The target is a recombinase domain-containing protein from an unclassified Bosea, possibly just one domain of it.

Target sequence: MERALLEIFLEAAGALIDQLVEAGIHDPADIARRLNRRGFPCYGRPRWNALAVATVRRRRQRLAEAG

Starting binder: SKKEEIKKLVKERKNEPSKSKKISLGFKILKLVSEVDDKEELFDDLSELLKDKDFIKVLRNAAKNKSSSKFNNVVGLLKFVKEMMEKYGFFSLQ

Backbone model:
């Protein structure tokens, strides 16, 4: 159950991050600020930062390769 | 109250024979939970819902595409889970 919730989080967060990158927003800190402005939850932290954005992208890629 | 309605729907869903109706009820429950302020009482009800592997697959698929009509329901679930972890010590995501 907890693993499935983490995977759902990674997919949803990754989809929003990918949308921002497609719109030309590449700076992880800028992406983090935009996710915070939208109120999207960050797991493991009170709010998004550049590290959390990079981590989600890496973990989502690992999830896609395993699936 | 919304809490009582949620508990009623969780019970109704448990007895529902149609997979598509069980999924629809699942999304209705998630929407109502997002509107409740004191969510701790609902932990067991939501945990039961999240044991449904068919529903979990639907949620995961909805999460992959921001354009999905159910994406906001997924976001609501994620907010609930974060609140439970931070305020009440439920769920452990590692």
């Amino acid at each position: 159950m907890e693993r499935a919730l983490l995977e759902i989080f990674l997919e949803a967060a990754g989809a929003l991050i990918d949308q921002l990158v497609e719109a030309g927003i590449h700076d992880p800190a800028d992406i983090a600020r935009r996710l915070n402005r939208r109120g999207f939850p960050c797991y493991g932290r009170p709010r998004w930062n550049a590290l959390a954005v990079a981590t989600v992208r890496r973990r989502r890629q690992r999830l896609a390769e395993a699936g | 109250s919304k809490k009582e309605e949620i508990k009623k729907l969780v019970k109704e869903r448990k007895n529902e024979p149609s997979k598509s109706k069980k999924i629809s009820l699942g999304f209705k429950i998630l929407k109502l939970v997002s509107e409740v302020d004191d969510k701790e009482e609902l932990f067991d009800d939501l945990s039961e819902l999240l044991k449904d592997k068919d529903f979990i697959k639907v949620l995961r698929n909805a999460a992959k595409n921001k354009s999905s009509s159910k994406f906001n329901n997924v976001v609501g679930l994620l907010k609930f889970v974060k609140e439970m972890m931070e305020k009440y010590g439920f769920f452990s995501l590692q």

All structures and binding effects here are computed, not measured, and may be mistaken.

The first mutant changes the binder from A to Q at position 63 and L to V at position 78. A63 lies against target E11 and A12, while L78, on the next helix, touches target F9, F40 and Y43 and has a backbone hydrogen bond to Y43. Predicted affinity decreases sharply, and no reliable complex emerges. Glutamine may crowd a tight spot, or valine may fall short of the aromatic rings.

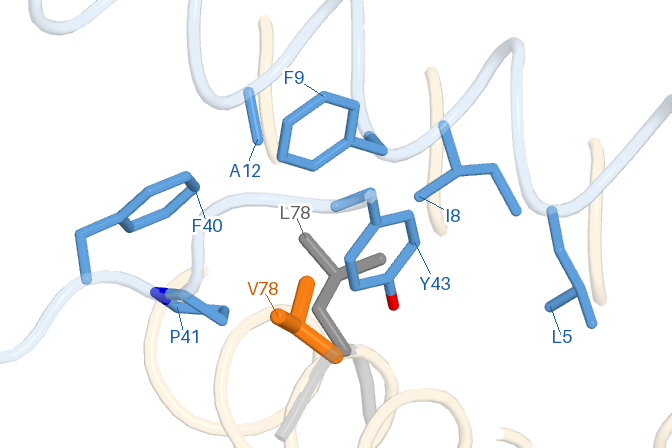
L to V at position 78, overlaid on the parent's pose, with the old side chain gray, the new one orange and target residues, including F9, F40 and Y43, blue. These views use one predicted model apiece and draw its polar contacts as dashes; a bond that most other predictions lack is treated as absent in the text.

Again from the starting sequence, the next mutant has L to M at position 59 and K to I at position 82. Binder L59 grazes target I8; K82 rests on target P41, C42 and Y43 and hydrogen-bonds to the backbone of C42, R45 and P46. The pair scores far below the parent sequence. The binding mode is uncertain, but isoleucine's side chain cannot make lysine's hydrogen bonds, a plausible cost.

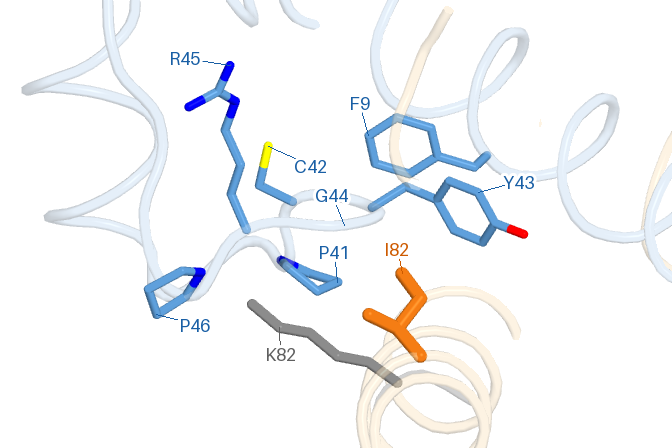
K to I at position 82, beside the target loop from P41 to P46.

F to E at position 71 comes with V to N at position 74, on the same helix. F71 contacts target A12 and L16, and V74 just reaches target I8 and A12. The calculation strongly disfavors this mutant and cannot place it with confidence. Burying polar groups against a hydrophobic surface is probably expensive.

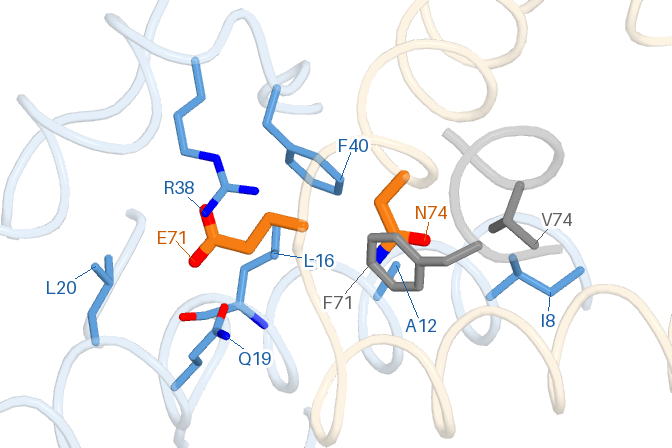
F to E at position 71 and V to N at position 74, overlaid on the parent's pose near target I8, A12 and L16.

Another mutant combines L to M at position 50, L to M at position 78 and S to R at position 92. L50 touches target M1 and L5, L78 meets the target's aromatic cluster, and S92, in a loop, brushes target E2. Computed binding goes down steeply, with no dependable structure to inspect. The cluster may prefer leucine's particular shape, though the changes cannot be separated.

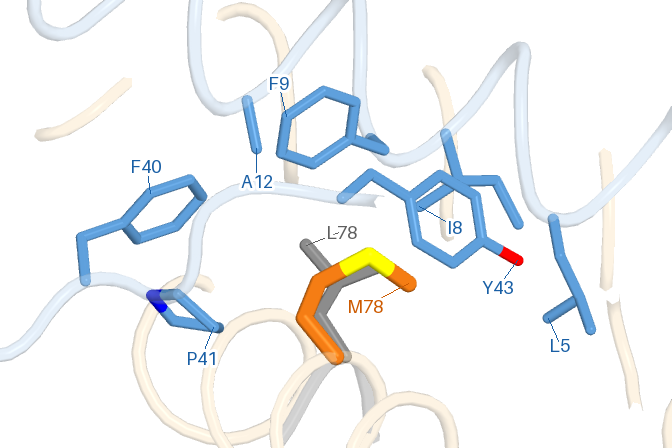
L to M at position 78, among target F9, F40 and Y43.

Next, L to M at position 50 joins K to E at position 53 and K to P at position 66. L50 sits on target M1 and L5, and K53 has no lasting contact. Loop residue K66 touches target L16 and Q19, close to the positive target R38. Predicted affinity increases, and this becomes the parent sequence. M50 keeps the same partners, P66 adds target A15, and binder S47, F71 and L77 gain target M1, F40 and L5, respectively. Proline may help by removing charge repulsion and stiffening the loop, but its share is unknown.

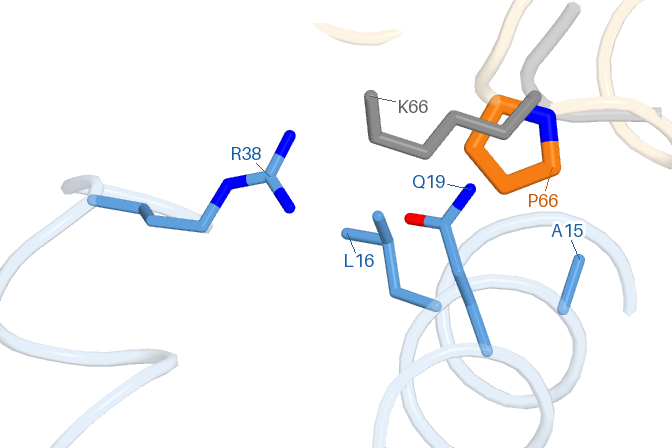
K to P at position 66, with target A15, L16, Q19 and R38.

Now take A to M at position 63 with V to I at position 74. A63 faces target E11 and A12, and V74 lightly touches target I8 and A12. The combination is computed to be highly unfavorable and yields no convincing complex. Both side chains grow near target A12, where there may be too little room.

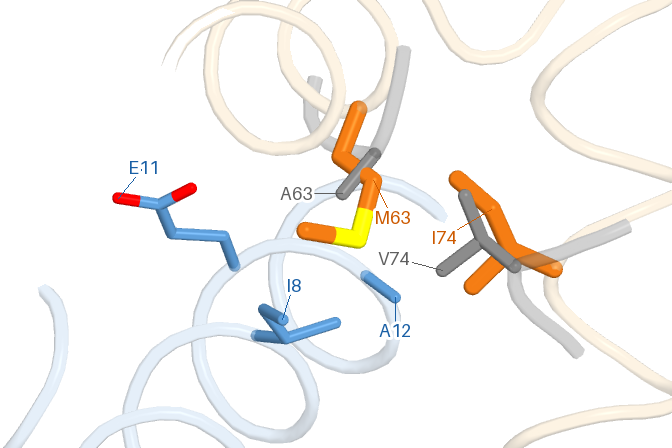
A to M at position 63 and V to I at position 74, opposite target I8, E11 and A12.

The following mutant has M to W at position 50 and L to M at position 93. Helical M50 contacts target M1 and L5; L93, in the binder's tail, contacts target E2 and Y43. It scores above the parent sequence, and both changes carry forward. W50 keeps both partners, M93 keeps only Y43, and binder I56 gains target A4. Binder S47 loses target M1, L78 loses target F40, and K82 loses its bond to target P46. Tryptophan's broad ring may cover the target's hydrophobic N-terminus well enough to outweigh those losses.

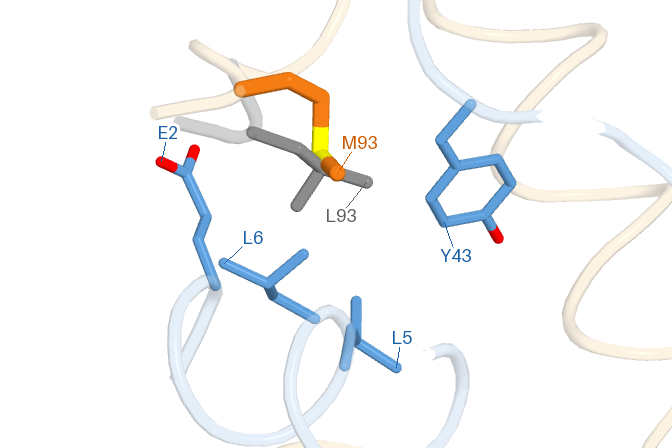
L to M at position 93, near target E2, L5, L6 and Y43.

V to A at position 81 is paired with F to S at position 90. Helical V81 sits against target L5 and Y43, whereas loop residue F90 has no persistent target partner. Computed binding goes down. A81 hardly reaches either residue, and binder F91 loses target L5. Alanine probably leaves a gap, and serine could also loosen the tail.

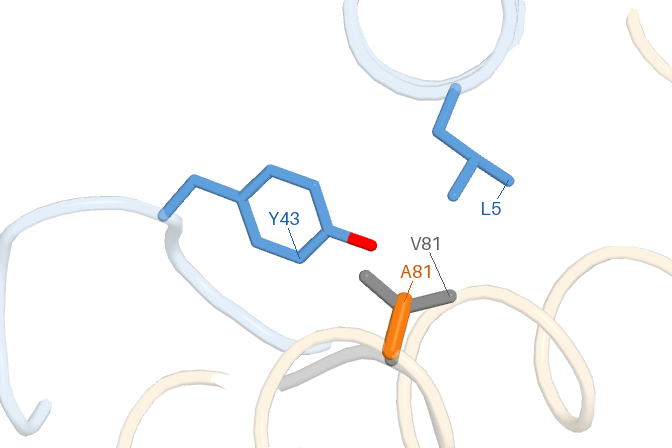
V to A at position 81, with target L5 and Y43.

Consider R to K at position 60 with M to L at position 93. R60 forms a salt bridge with target E7, and M93 leans on target Y43. Predicted affinity is about the same, so the parent sequence stays. K60 keeps the bridge and packs against E7, while L93 shifts to target M1. Binder L78 regains target F40, and I56 loses target I8. Either positive side chain seems adequate at 60.

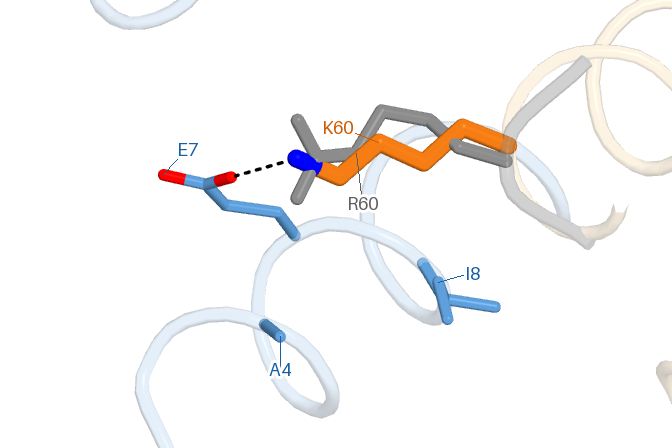
R to K at position 60, near target A4, E7 and I8.

V to A at position 81 returns, now with M to L at position 93. Both original residues touch target Y43, and V81 also meets target L5. This mutant is disfavored by the calculation. L93 holds Y43 and adds target L6 and a backbone hydrogen bond to target R59, but A81 again makes only glancing contact. The repeated pattern suggests that valine's fit matters.

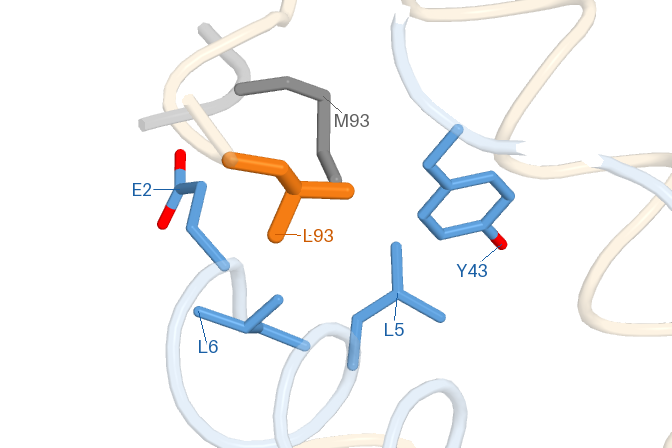
M to L at position 93, with target E2, L5, L6 and Y43.

The next pair is F to E at position 71 and K to F at position 82. F71 now covers target A12, L16 and F40, and K82 lies along target P41 to Y43, bonding to the backbone of C42 and R45. The mutant scores far below the parent sequence, without a trustworthy bound structure. Likely costs are a charge on a hydrophobic patch and the loss of lysine's hydrogen bond donor.

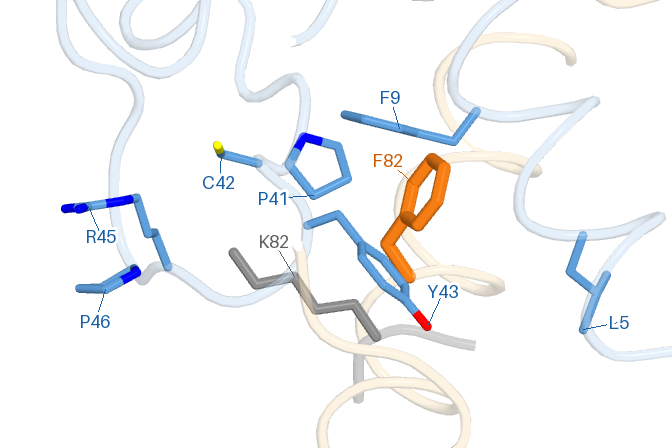
K to F at position 82, beside target P41, C42, Y43 and R45.

Another mutant carries D to E at position 44, W to M at position 50 and M to L at position 93. Binder D44 has no stable contact, W50 covers target M1 and L5, and M93 touches target Y43. Predicted affinity decreases. The new residues keep those partners, and binder S47 and L78 recover target M1 and F40, but I56 loses target A4. The result is consistent with a preference for tryptophan at 50.

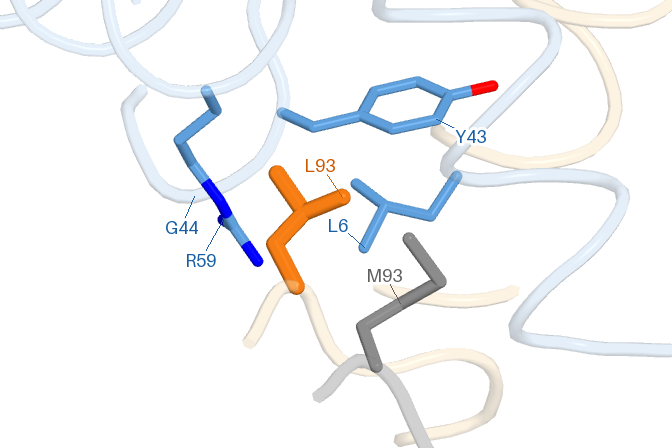
M to L at position 93, near target L6, Y43 and R59.

K to V at position 39 also comes with M to L at position 93. Binder K39 lies in a loop with no lasting hold on the target, while M93 meets target Y43. Computed binding goes down a long way. Yet V39 still has no partner, L93 retains Y43, and binder L78 and K82 regain target F40 and P46. The contacts do not explain this result.

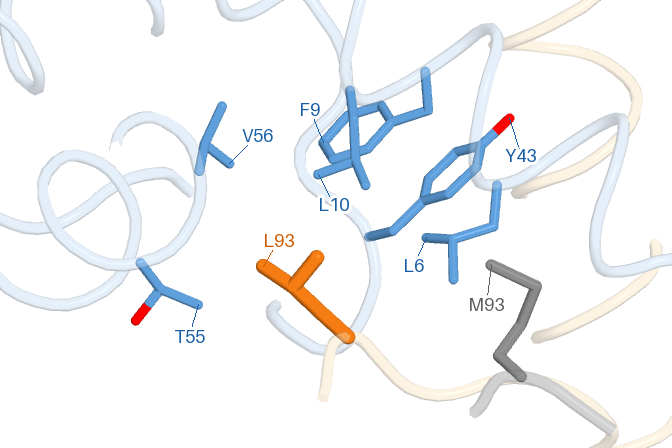
M to L at position 93, with the parent overlaid on the new pose near target L6, F9, L10 and Y43.

Next come W to Y at position 50, L to M at position 78 and K to M at position 82. W50 contacts target M1 and L5, L78 contacts target F9 and Y43, and K82 bonds to the backbone of target C42 and R45. The set is computed to be very unfavorable. Y50 keeps its partners, but M78 trades Y43, including the backbone bond, for target I8, and M82 lies on the loop without hydrogen bonds. Binder I56, L59 and F71 also lose contacts. Poorer anchoring on the target loop is a likely contributor.

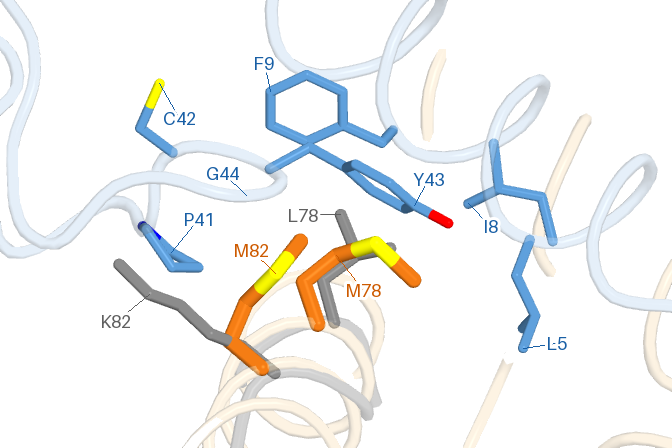
K to M at position 82 and L to M at position 78, with target I8, F9, P41, C42 and Y43.

W to M at position 50 is combined with I to V at position 56 and M to L at position 93. W50 covers target M1 and L5, helical I56 meets target A4 and I8, and M93 touches target Y43. The mutant scores below the parent sequence. M50 and L93 retain those partners, but V56 only skims A4. Smaller side chains at 50 and 56 may leave the start of the target helix less well covered.

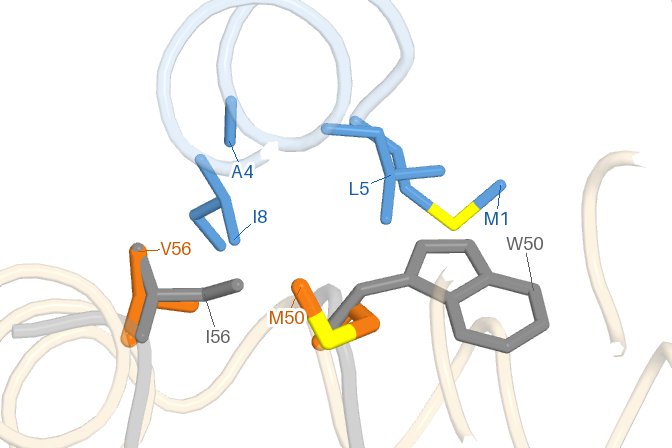
W to M at position 50 and I to V at position 56, against target M1, A4, L5 and I8.

N to K at position 61 is then tried with M to L at position 93. Helical N61 does not consistently touch the target, and M93 rests on target Y43. The mutant scores roughly level with the parent sequence, which is kept. Neither new residue holds a contact, and binder L78 regains target F40. Packing by position 93 therefore looks dispensable.

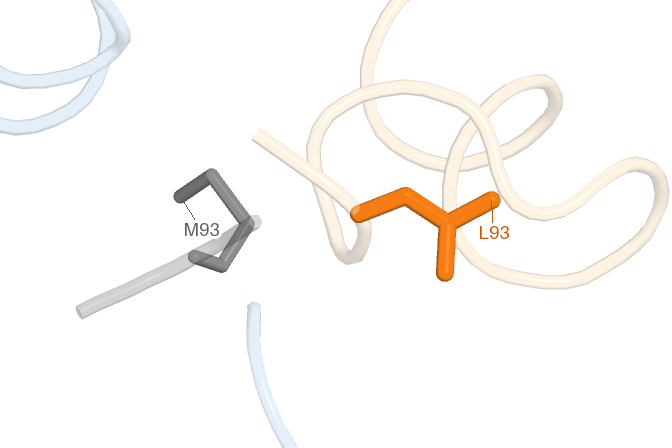
M to L at position 93, with the parent overlaid on the new pose and no target residue close enough to draw.

Now consider W to I at position 50, I to Y at position 56 and P to H at position 66. W50 lies on target M1 and L5, I56 on target A4 and I8, and P66 on target A15, L16 and Q19. Predicted affinity decreases greatly. I50 and Y56 keep their partners, and Y56 adds a hydrogen bond to target E7, but H66 retains only Q19 and binder F71 loses target F40. Lost hydrophobic packing around the loop, along with the smaller residue at 50, may outweigh the new bond.

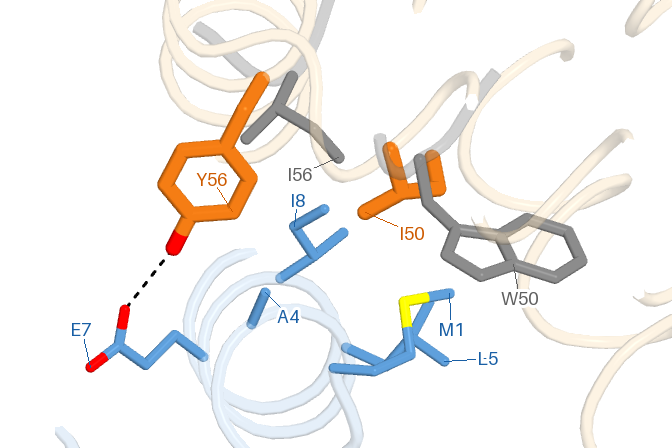
I to Y at position 56 and W to I at position 50, with target M1, A4, L5, E7 and I8.

W to I at position 50 also appears with K to H at position 64 and V to M at position 81. W50 touches target M1 and L5, helical K64 touches target E11, and V81 touches target L5 and Y43. The calculation heavily disfavors this set. H64 stays on E11, but I50 loses L5 and M81 loses Y43. Binder R60 gains a salt bridge with target E11, while I56, L59 and F91 lose contacts. Isoleucine may be too small at 50, and methionine too long at 81.

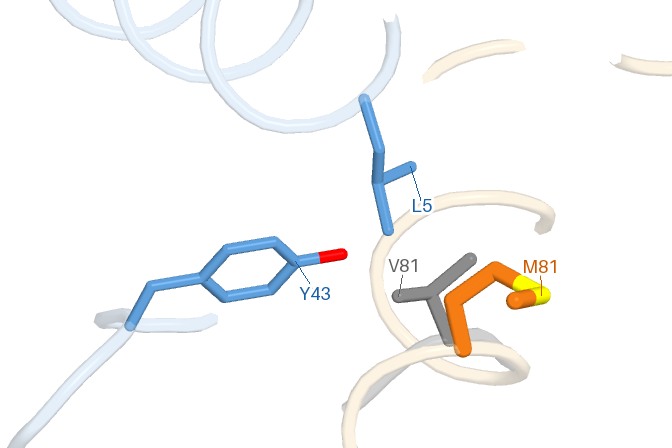
V to M at position 81, with target L5 and Y43.

The best design overall carries L to W at position 50, K to E at position 53, K to P at position 66 and L to M at position 93. Its predicted affinity is far above that of the starting binder, and its interface is modelled with confidence.

Final binder: SKKEEIKKLVKERKNEPSKSKKISLGFKILKLVSEVDDKEELFDDLSELWKDEDFIKVLRNAAKNPSSSKFNNVVGLLKFVKEMMEKYGFFSMQ

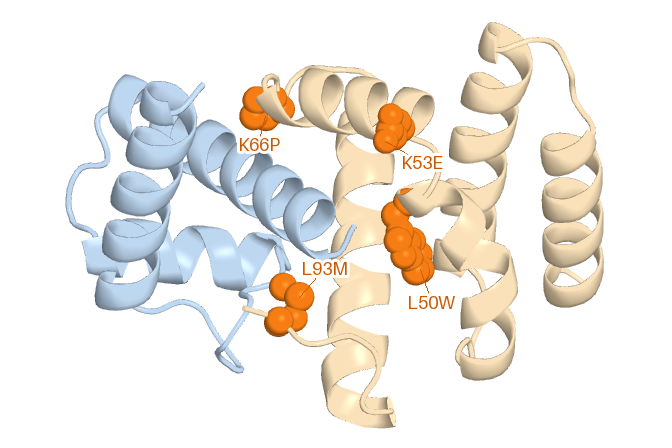
The whole final complex, with the target pale blue, the binder pale orange and the side chains that differ from the start as orange spheres.

The predictions favor a binder that lays hydrophobic side chains along the target's first helix and anchors the loop around target Y43. Because changes always came in groups, each positional preference is an inference. Along the helix, the favored binder residues are a broad tryptophan at 50 over target M1 and L5, isoleucine at 56, a small alanine at 63, proline at 66 and phenylalanine at 71, with arginine or lysine at 60 to pair with target E7. At the target loop, they are leucine at 78, valine at 81 and a lysine at 82 that can bond to the backbone. Position 93 appears to accept either methionine or leucine.

The predictions argue against extra bulk at 63 and 74, polar residues at 71 and 74, shrinking or lengthening the side chain at 81, and hydrophobic replacements at 82. Valine at 39 also looks risky, even though that position makes no lasting contact with the target.